# Redesigning an antibody against an MqsR family toxin

The target is a bacterial MqsR family toxin from a type II toxin-antitoxin system: MEKRKPHYGLDALKMLLLHESTRIVTRSGRLGAAMLGYFDDEAMVSRVIRLVPREFYKSMTTYGNSRIWQDVYRTKDGNVGIYVKLQKSLDGKGVIISFKPLDEEVV

The starting antibody Fv, numbered sequentially along each chain: VH: QVQLVQSGAEVKKPGSSVKVSCKASGGTSNIYVISWVRQAPGQGLEWMGGIVPILGITNYAQKFQGRVTITADESTSTAYMELSSLRSEDTAVYYCARHNPIKPKQRSDYWGRGTLVTVSS VL: DIQMTQSPSTLSASVGDRVTITCRASEGNLDYVAWYQQKPGKAPKLLIYKVSNLQSGVPSRFSGSRSGTEFTLTISSLQPDDFATYYCQQERLLLWTFGGGTKVEIK

Computed backbone of the complex, before any changes:
């Protein structure tokens, strides 16, 4: 399922991501970030902190679980587009699910 | 390599307010937390509150809620702590502390030298 | 708010002694506990972070550990420079709690 409204408060997600005790970065998030030159959590979080509400793209549920929403943002670092997918975990941590090059063929 | 410079000592009367400044020099990251910690003479350390300047988000210890206001001006790299309705018990050294919450593995922990605030009638 | 109950409040010791200071948290699952050293007229100095990680430049005679909600700072062989007041501290993004402190005095 998809919707055109954020499921999570962006500032609430940012606060959770700022501290290691409340941050999760998935393996796929780390691999995608490395392709963009973001080699550690500080680099990734520093970019995520700069997200603004107008960069929100969509919210979507996971395959096979319609109760878990993931908020997608599309942003830029210079000329390079970045696809960022964020969520809260069941125990209330902030999660970077995806952090990867924005696919230009998907307009 | 960050240095924190605090405003000078102050003498205040009960019922007044004090505003202490904490200016950072050096440092290139805009992701940090500023905390304010006080220490009354012969007493322990007491966290008052903190701010994440890039988000403008604050939190205060319950004891100080309603009396303390913490602000930051990123254009001058300066944080402020204002404590109102001063009492003699508020006589203390007030420290600012700065840290990066993202890199706890190599924690950068910077402290000001403290600001003595004396509250006397 | 989280409480950190530190003991003892004062400790007399001789150079060469093994010194143990404890801190009990009012909540479980605290992974971000630090230890600070403070000398008169000086700001606190970080010794240990994340329970057991030694800060750069801190002598190896200092160590930190935990058992459940109890956290321990150990000085394996007390030196003249170690006579000071010690504080435990729990950390969340915008919530710090200090223990009451332990003054280590010369016997």
């Amino acid at each position: 399922m998809e919707k055109r409204k954020p499921h999570y408060g962006l500032d609430a997600l940012k606060m959770l991501l700022l501290h290691e005790s409340t941050r999760i970065v998935t393996r796929s998030g780390r691999l995608g970030a490395a392709m963009l030159g973001y080699f550690d959590d500080e680099a990734m979080v520093s970019r995520v902190i700069r997200l603004v509400p107008r960069e929100f793209y969509k919210s979507m549920t996971t395959y096979g679980n319609s109760r878990i929403w993931q908020d997608v943002y599309r942003t830029k670092d210079g000329n390079v587009g970045i696809y960022v997918k964020l969520q809260k975990s069941l125990d209330g941590k902030g999660v970077i699910i995806s952090f990867k090059p924005l696919d230009e063929e998907v307009v | 390599q960050v240095q924190l410079v605090q405003s000078g000592a102050e003498v205040k009367k009960p019922g007044s307010s004090v505003k202490v400044s904490c200016k950072a020099s050096g440092g290139t990251s805009n992701i940090y937390v500023i905390s304010w910690v006080r220490q009354a003479p012969g007493q322990g350390l007491e966290w008052m509150g903190g701010i994440v300047p890039i988000l403008g988000i604050t939190n205060y210890a319950q004891k100080f809620q309603g009396r303390v206001t913490i602000t930051a001006d990123e254009s001058t790299s300066t944080a402020y702590m204002e404590l109102s309705s001063l009492r003699s018990e508020d006589t203390a050294v007030y420290y600012c502390a700065r840290h990066n919450p993202i890199k706890p593995k190599q924690r950068s922990d910077y402290w000001g030298r403290g600001t003595l605030v004396t509250v006397s009638s | 708010d989280i409480q950190m109950t530190q003991s003892p409040s004062t400790l007399s010791a001789s150079v060469g002694d093994r010194v143990t200071i404890t801190c009990r948290a009012s909540e479980g699952n605290l992974d971000y506990v630090a230890w600070y050293q403070q000398k008169p007229g000086k700001a606190p100095k970080l010794l240990i972070y994340k329970v057991s990680n030694l800060q750069s430049g801190v002598p190896s005679r200092f160590s930190g550990s935990r058992s459940g909600t109890e956290f321990t700072l150990t000085i394996s062989s007390l030196q003249p420079d170690d006579f000071a007041t010690y504080y435990c501290q729990q950390e969340r993004l915008l919530l710090w709690t200090f223990g009451g402190g332990t003054k280590v005095e010369i016997k």

All structures and outcomes here are computed predictions, not measurements.

## VH isoleucine 54 to tryptophan, VL tyrosine 32 to arginine

VH Ile54 rests on target Ile49. VL Tyr32 lies against target His19, Glu20 and Ser21, hydrogen bonding to Glu20. Would tryptophan and arginine in their places make the binder better?

Probably not; it looks far worse in the prediction. No reliable binding pose emerges, so contacts cannot explain the loss or assign it to either replacement.

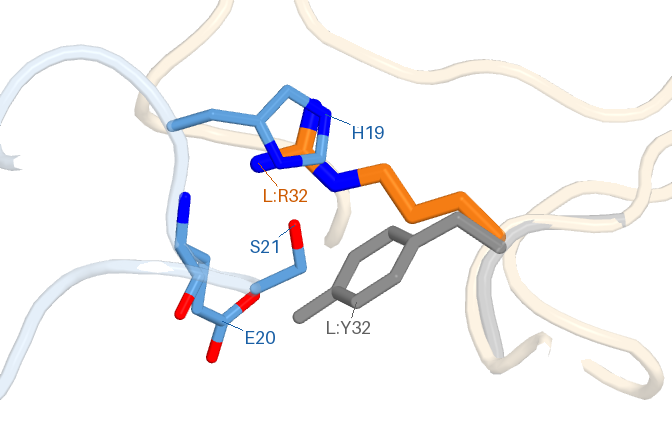
VL tyrosine 32 to arginine, overlaid on the earlier pose, with the old side chain gray, the new one orange and target His19, Glu20 and Ser21 blue. Throughout, dashed lines are the polar contacts of just the one model drawn; the discussion ignores those that don't recur across predictions.

## VH proline 101 to isoleucine, VL tyrosine 32 to leucine

VH Pro101, in CDR-H3, touches target Leu18, while VL Tyr32 covers the adjoining target loop. Is binding impaired by isoleucine and leucine here?

Yes, predicted binding is severely impaired, with no dependable pose. Losing proline's rigidity or tyrosine's flat ring could be responsible.

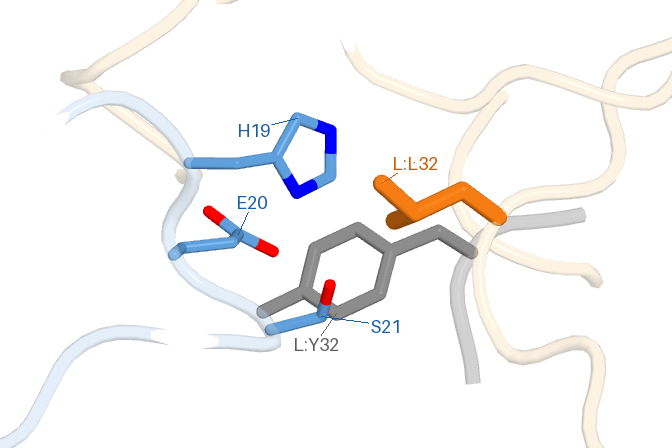
VL tyrosine 32 to leucine, beside target His19, Glu20 and Ser21.

## VL tyrosine 32 to phenylalanine

Suppose phenylalanine alone replaces VL Tyr32, removing the hydroxyl from a residue that hydrogen bonds to target Glu20. Would that be an upgrade?

Yes, a predicted upgrade, and this becomes the current lead. The ring still covers target His19, Glu20 and Ser21 without the bond, suggesting that packing matters more here.

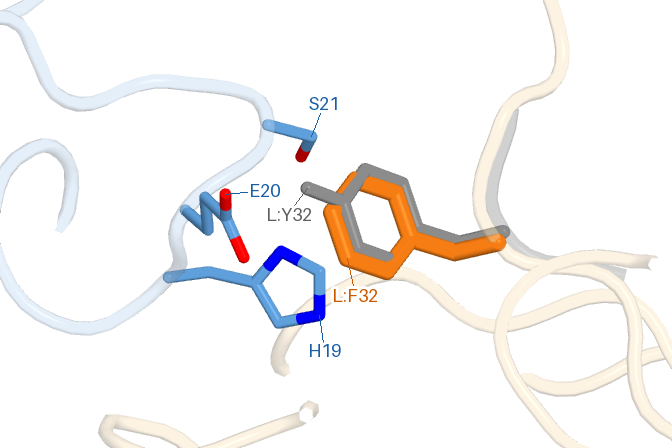
VL tyrosine 32 to phenylalanine, with target His19, Glu20 and Ser21.

## VH leucine 55 to glutamate, VH lysine 103 to phenylalanine

VH Leu55 leans on target Lys14, and VH Lys103 forms a salt bridge with target Glu42. Is binding gained or reduced with glutamate and phenylalanine?

Neither; predicted binding is about unchanged, and neither replacement is kept. VH Glu55 touches target Ile49 but sits near the like charge of Asp11, while VH Phe103 trades the salt bridge for contact with target Asp41. Gains elsewhere may compensate: VH Ser29 hydrogen bonds to target Glu42, and VH Ile31 reaches target Leu18 and Val45.

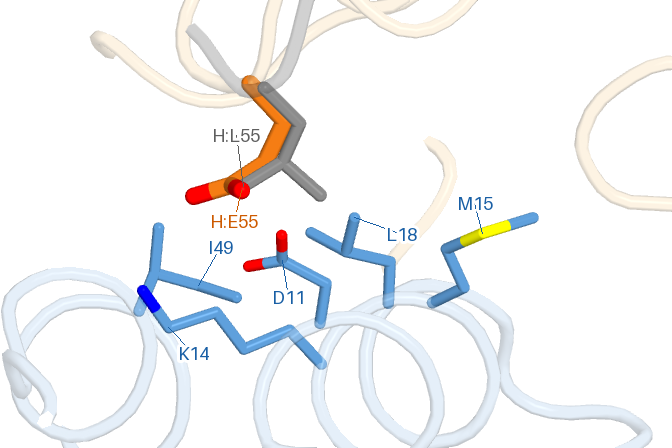
VH leucine 55 to glutamate, with target Asp11, Lys14, Met15, Leu18 and Ile49.

## VL leucine 93 to tyrosine

VL Leu93, in CDR-L3, nestles against Met15 and Leu18 on a target helix. Can a tyrosine variant out-bind the current lead?

No, it is predicted to fall far short. There is no trustworthy pose to inspect, but a large ring with a polar tip may fit this hydrophobic spot poorly.

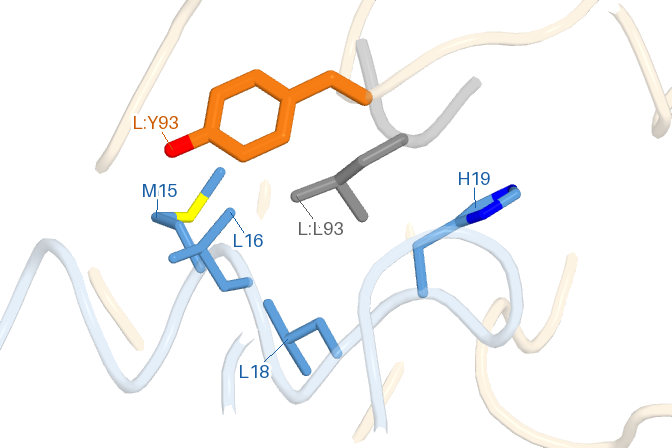
VL leucine 93 to tyrosine, with target Met15, Leu16, Leu18 and His19.

## VL glutamate 91 to lysine

VL Glu91 hydrogen bonds to target His19. Would lysine make the binder better?

Probably not; the computed result is far worse, and the pose is uncertain. Lysine reverses the charge and cannot accept a hydrogen bond, so it may partner the histidine badly.

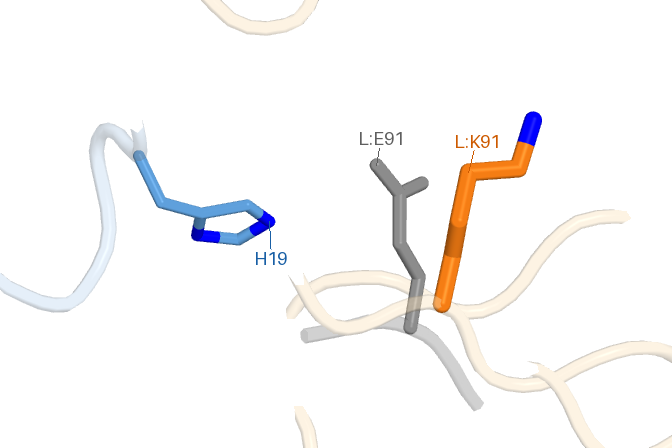
VL glutamate 91 to lysine, with target His19.

## VH proline 104 to isoleucine

VH Pro104 only grazes target Glu20. Is binding impaired by isoleucine?

No, predicted binding is roughly preserved, and the current lead stands. Isoleucine merely brushes target His19 and Glu20, polar neighbors that probably offer extra hydrocarbon little.

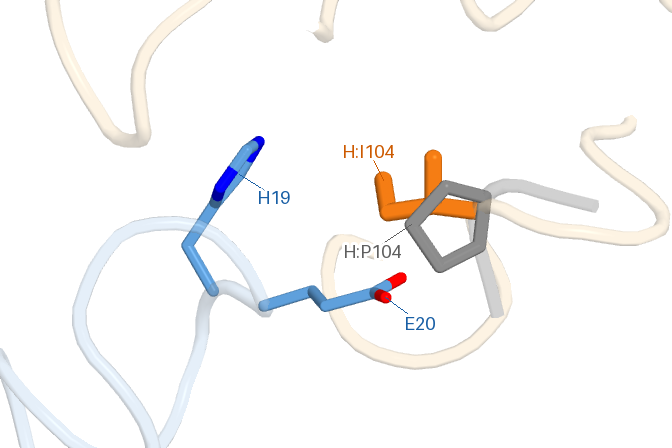
VH proline 104 to isoleucine, with target His19 and Glu20.

## VH isoleucine 102 to glutamine

VH Ile102 sits among target Leu18, Glu42 and Val45, with a backbone hydrogen bond to Arg23. Suppose glutamine is swapped in. Would that be an upgrade?

No, a predicted downgrade. Glutamine keeps target Leu18 and Glu42 and hydrogen bonds to Ser46, but loses Val45 and Arg23. The new polar bond seems a poor exchange for hydrophobic packing.

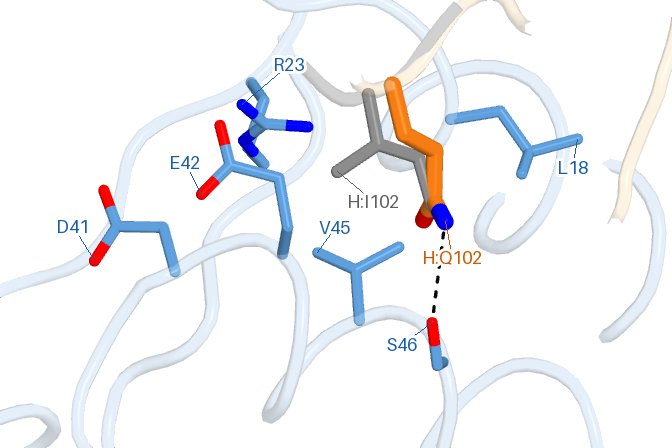
VH isoleucine 102 to glutamine, with target Leu18, Arg23, Asp41, Glu42, Val45 and Ser46.

## VH isoleucine 54 to tyrosine, VL leucine 93 to lysine

VH Ile54 contacts target Ile49, and VL Leu93 contacts target Met15 and Leu18. Is binding gained or reduced with tyrosine and lysine?

Greatly reduced, by prediction. The antibody docks differently, with VL Lys93 forming salt bridges to target Glu20 and Glu42 and VH Tyr54 skimming target Ala12. The charge pairs apparently cannot replace the hydrophobic contacts.

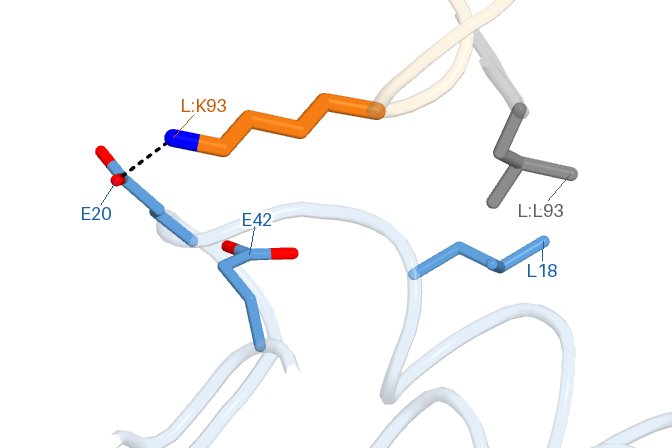
VL leucine 93 to lysine, with target Leu18, Glu20 and Glu42 and the old binder overlaid on the new pose.

## VH isoleucine 31 to glutamine, VL phenylalanine 32 to lysine

VH Ile31, in CDR-H1, meets target Ser46 and Ile49, while VL Phe32 spans target His19 to Ser21. Can a variant with glutamine and lysine out-bind the current lead?

No, it is expected to fall short. In an altered pose, VH Gln31 lies against target Asp11 and Met15, and VL Lys32 finds no lasting partner. Either lost nonpolar side chain may have helped seat the antibody.

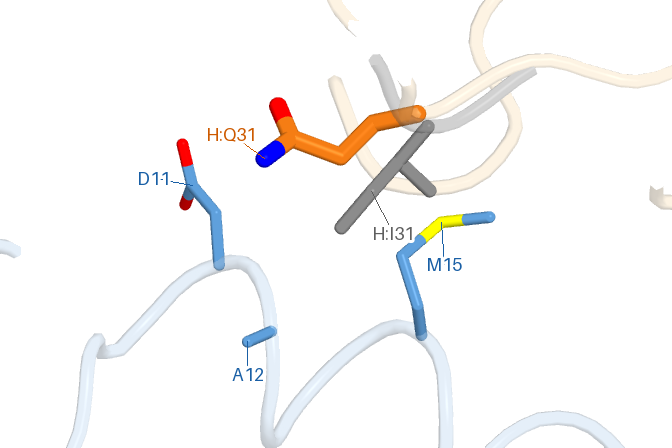
VH isoleucine 31 to glutamine, with target Asp11, Ala12 and Met15 and the old binder overlaid on the new pose.

## VH isoleucine 102 to leucine, VL leucine 93 to proline

VH Ile102 touches target Leu18, Glu42 and Val45, and VL Leu93 touches target Met15 and Leu18. Would leucine and proline make the binder better?

Probably not; it looks worse as modelled. VH Leu102 retains the packing, though not the backbone bond to target Arg23. VL Pro93 shifts to target His19 and Thr22, while VH Val52, VH Leu55 and VL Leu94 pick up target Met15. That rearrangement makes proline the likelier cause, though this trial does not isolate it.

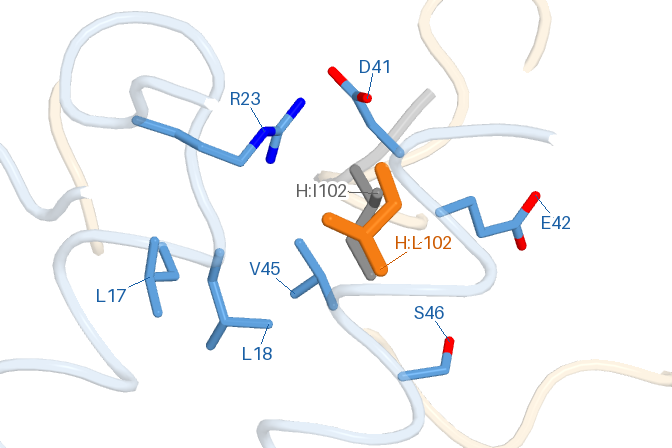
VH isoleucine 102 to leucine, with target Leu17, Leu18, Arg23, Asp41, Glu42, Val45 and Ser46.

## VH isoleucine 31 to lysine, VL arginine 92 to histidine

VH Ile31 rests on target Ser46 and Ile49, whereas VL Arg92 hardly reaches target His19. Is binding impaired by lysine and histidine?

Yes, heavily impaired in the prediction, which yields no convincing pose. A charge beside target Ile49 could be costly, but the two effects cannot be separated.

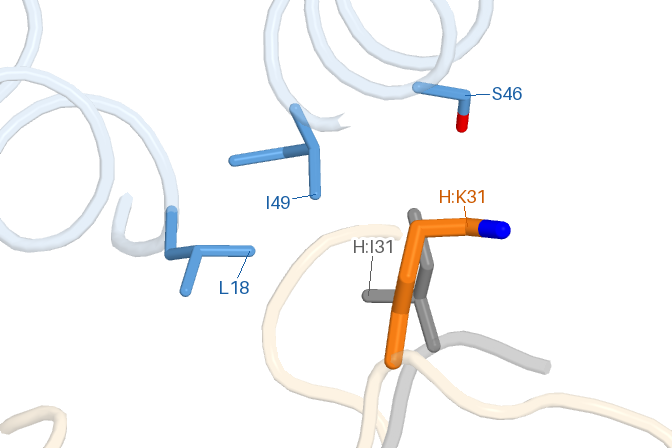
VH isoleucine 31 to lysine, with target Leu18, Ser46 and Ile49.

## VL leucine 93 to phenylalanine

Suppose phenylalanine replaces VL Leu93 against target Met15 and Leu18. Would that be an upgrade?

No, a steep predicted downgrade. The ring keeps both contacts and adds target His19, but VL Glu91 loses its hydrogen bond to that histidine. Since tyrosine also fares badly, aromatic bulk or shape seems to be the problem.

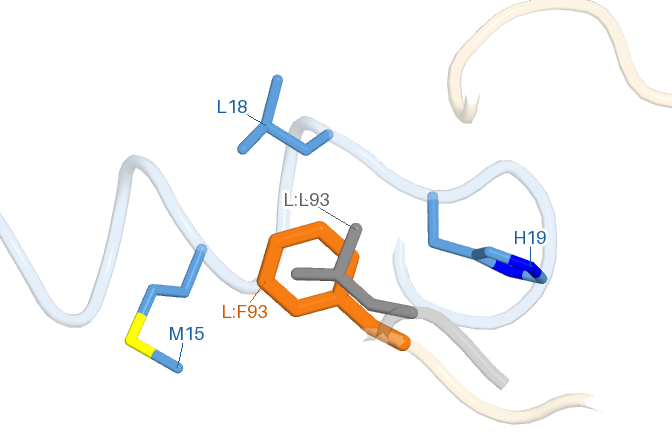
VL leucine 93 to phenylalanine, with target Met15, Leu18 and His19.

## VH isoleucine 102 to leucine, VH proline 104 to asparagine

VH Ile102 fits against target Leu18, Glu42 and Val45, and VH Pro104 skims target Glu20. Is binding gained or reduced with leucine and asparagine?

Gained, by prediction, and both join the current lead. VH Leu102 preserves the packing without the backbone bond to target Arg23, VH Asn104 hydrogen bonds to target Glu20, and VH Leu55 gains target Met15. An amide plausibly suits that glutamate better than proline or isoleucine, but neither replacement is tested alone.

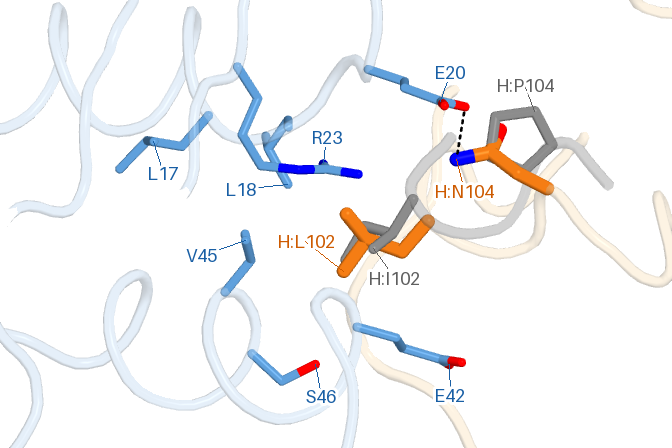
VH isoleucine 102 to leucine and proline 104 to asparagine, with target Leu17, Leu18, Glu20, Arg23, Glu42, Val45 and Ser46.

## VL glutamine 55 to alanine, VL arginine 92 to glutamine

VL Gln55, in CDR-L2, has no consistent target contact, and VL Arg92 just brushes target His19. Can a variant with alanine and glutamine out-bind the current lead?

Yes, it is predicted to, and both replacements are carried forward. Contacts at these positions are unchanged and do not explain the gain.

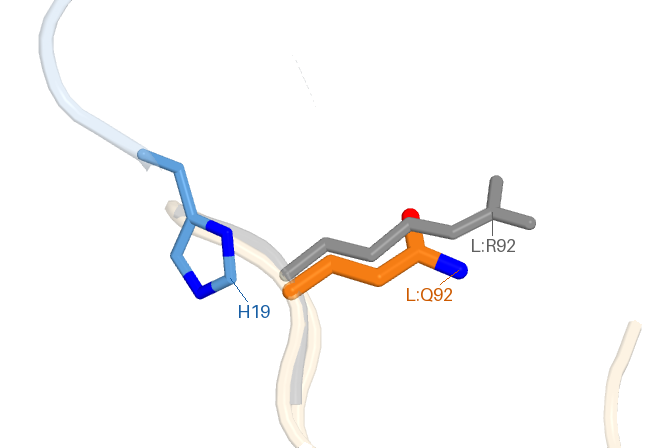
VL arginine 92 to glutamine, with target His19.

## VH leucine 102 to valine, VL leucine 93 to tyrosine

VH Leu102 touches target Leu18, Glu42 and Val45, and VL Leu93 now touches target Met15, Leu18 and His19. Would valine and tyrosine make the binder better?

Probably not; the prediction is far worse. VH Val102 keeps its neighbors and adds target Asp41, but VL Tyr93 moves to target Leu16 and Thr22. Despite some new contacts elsewhere, VH Leu55 leaves target Met15 and VH Lys103 loses its salt bridge to target Glu42. Tyrosine, already harmful alone, is the likelier cause.

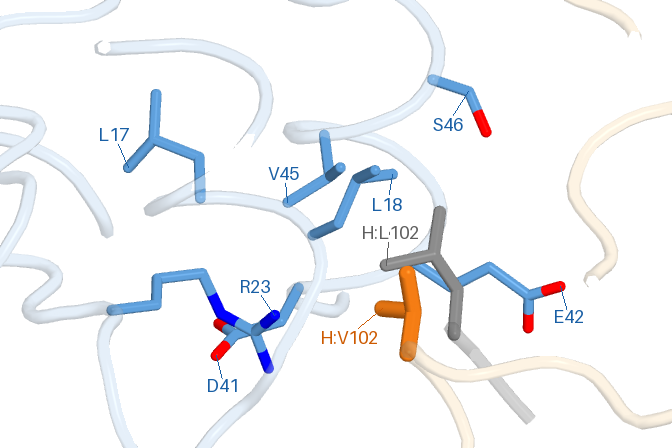
VH leucine 102 to valine, with target Leu17, Leu18, Arg23, Asp41, Glu42, Val45 and Ser46.

## What this target wants from a binder

The best design, predicted to be far better than the start, carries VH Leu102 and Asn104 with VL Phe32, Ala55 and Gln92: VH: QVQLVQSGAEVKKPGSSVKVSCKASGGTSNIYVISWVRQAPGQGLEWMGGIVPILGITNYAQKFQGRVTITADESTSTAYMELSSLRSEDTAVYYCARHNPLKNKQRSDYWGRGTLVTVSS VL: DIQMTQSPSTLSASVGDRVTITCRASEGNLDFVAWYQQKPGKAPKLLIYKVSNLASGVPSRFSGSRSGTEFTLTISSLQPDDFATYYCQQEQLLLWTFGGGTKVEIK

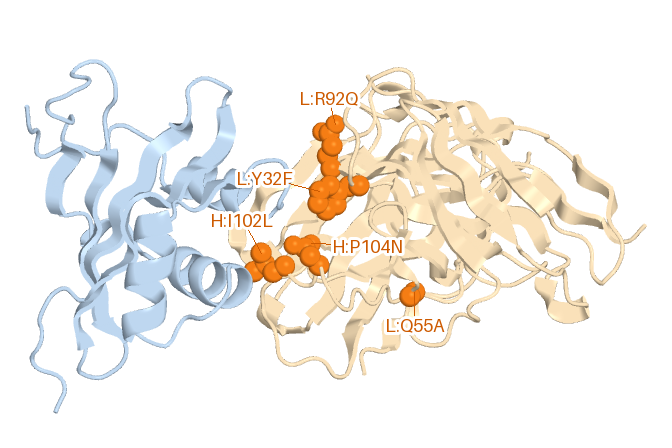
The final complex, with the target pale blue, the binder pale orange and side chains that differ from the start as orange spheres.

The predictions favor aliphatic side chains against the target's helices. VH Pro101, VH Leu102 and VL Leu93 surround target Leu18, with VH Leu102 also reaching target Val45. VH Leu55 and Ile57 cover target Met15, while VH Ile31 and Ile54 cover target Ile49.

Around this patch, they favor a phenyl ring at VL position 32 against the target's His19 to Ser21 loop, and polar partners for its acids. VH Asn104 and VL Lys50 engage target Glu20. VH Lys103 pairs with target Glu42, though that bridge appears replaceable.

They argue against aromatic rings at VL position 93, lysine at VL position 91 and glutamine at VH position 102. Paired trials also caution, less directly, against polar or charged residues at VH position 31, large rings at VH position 54 and positive charge at VL position 32.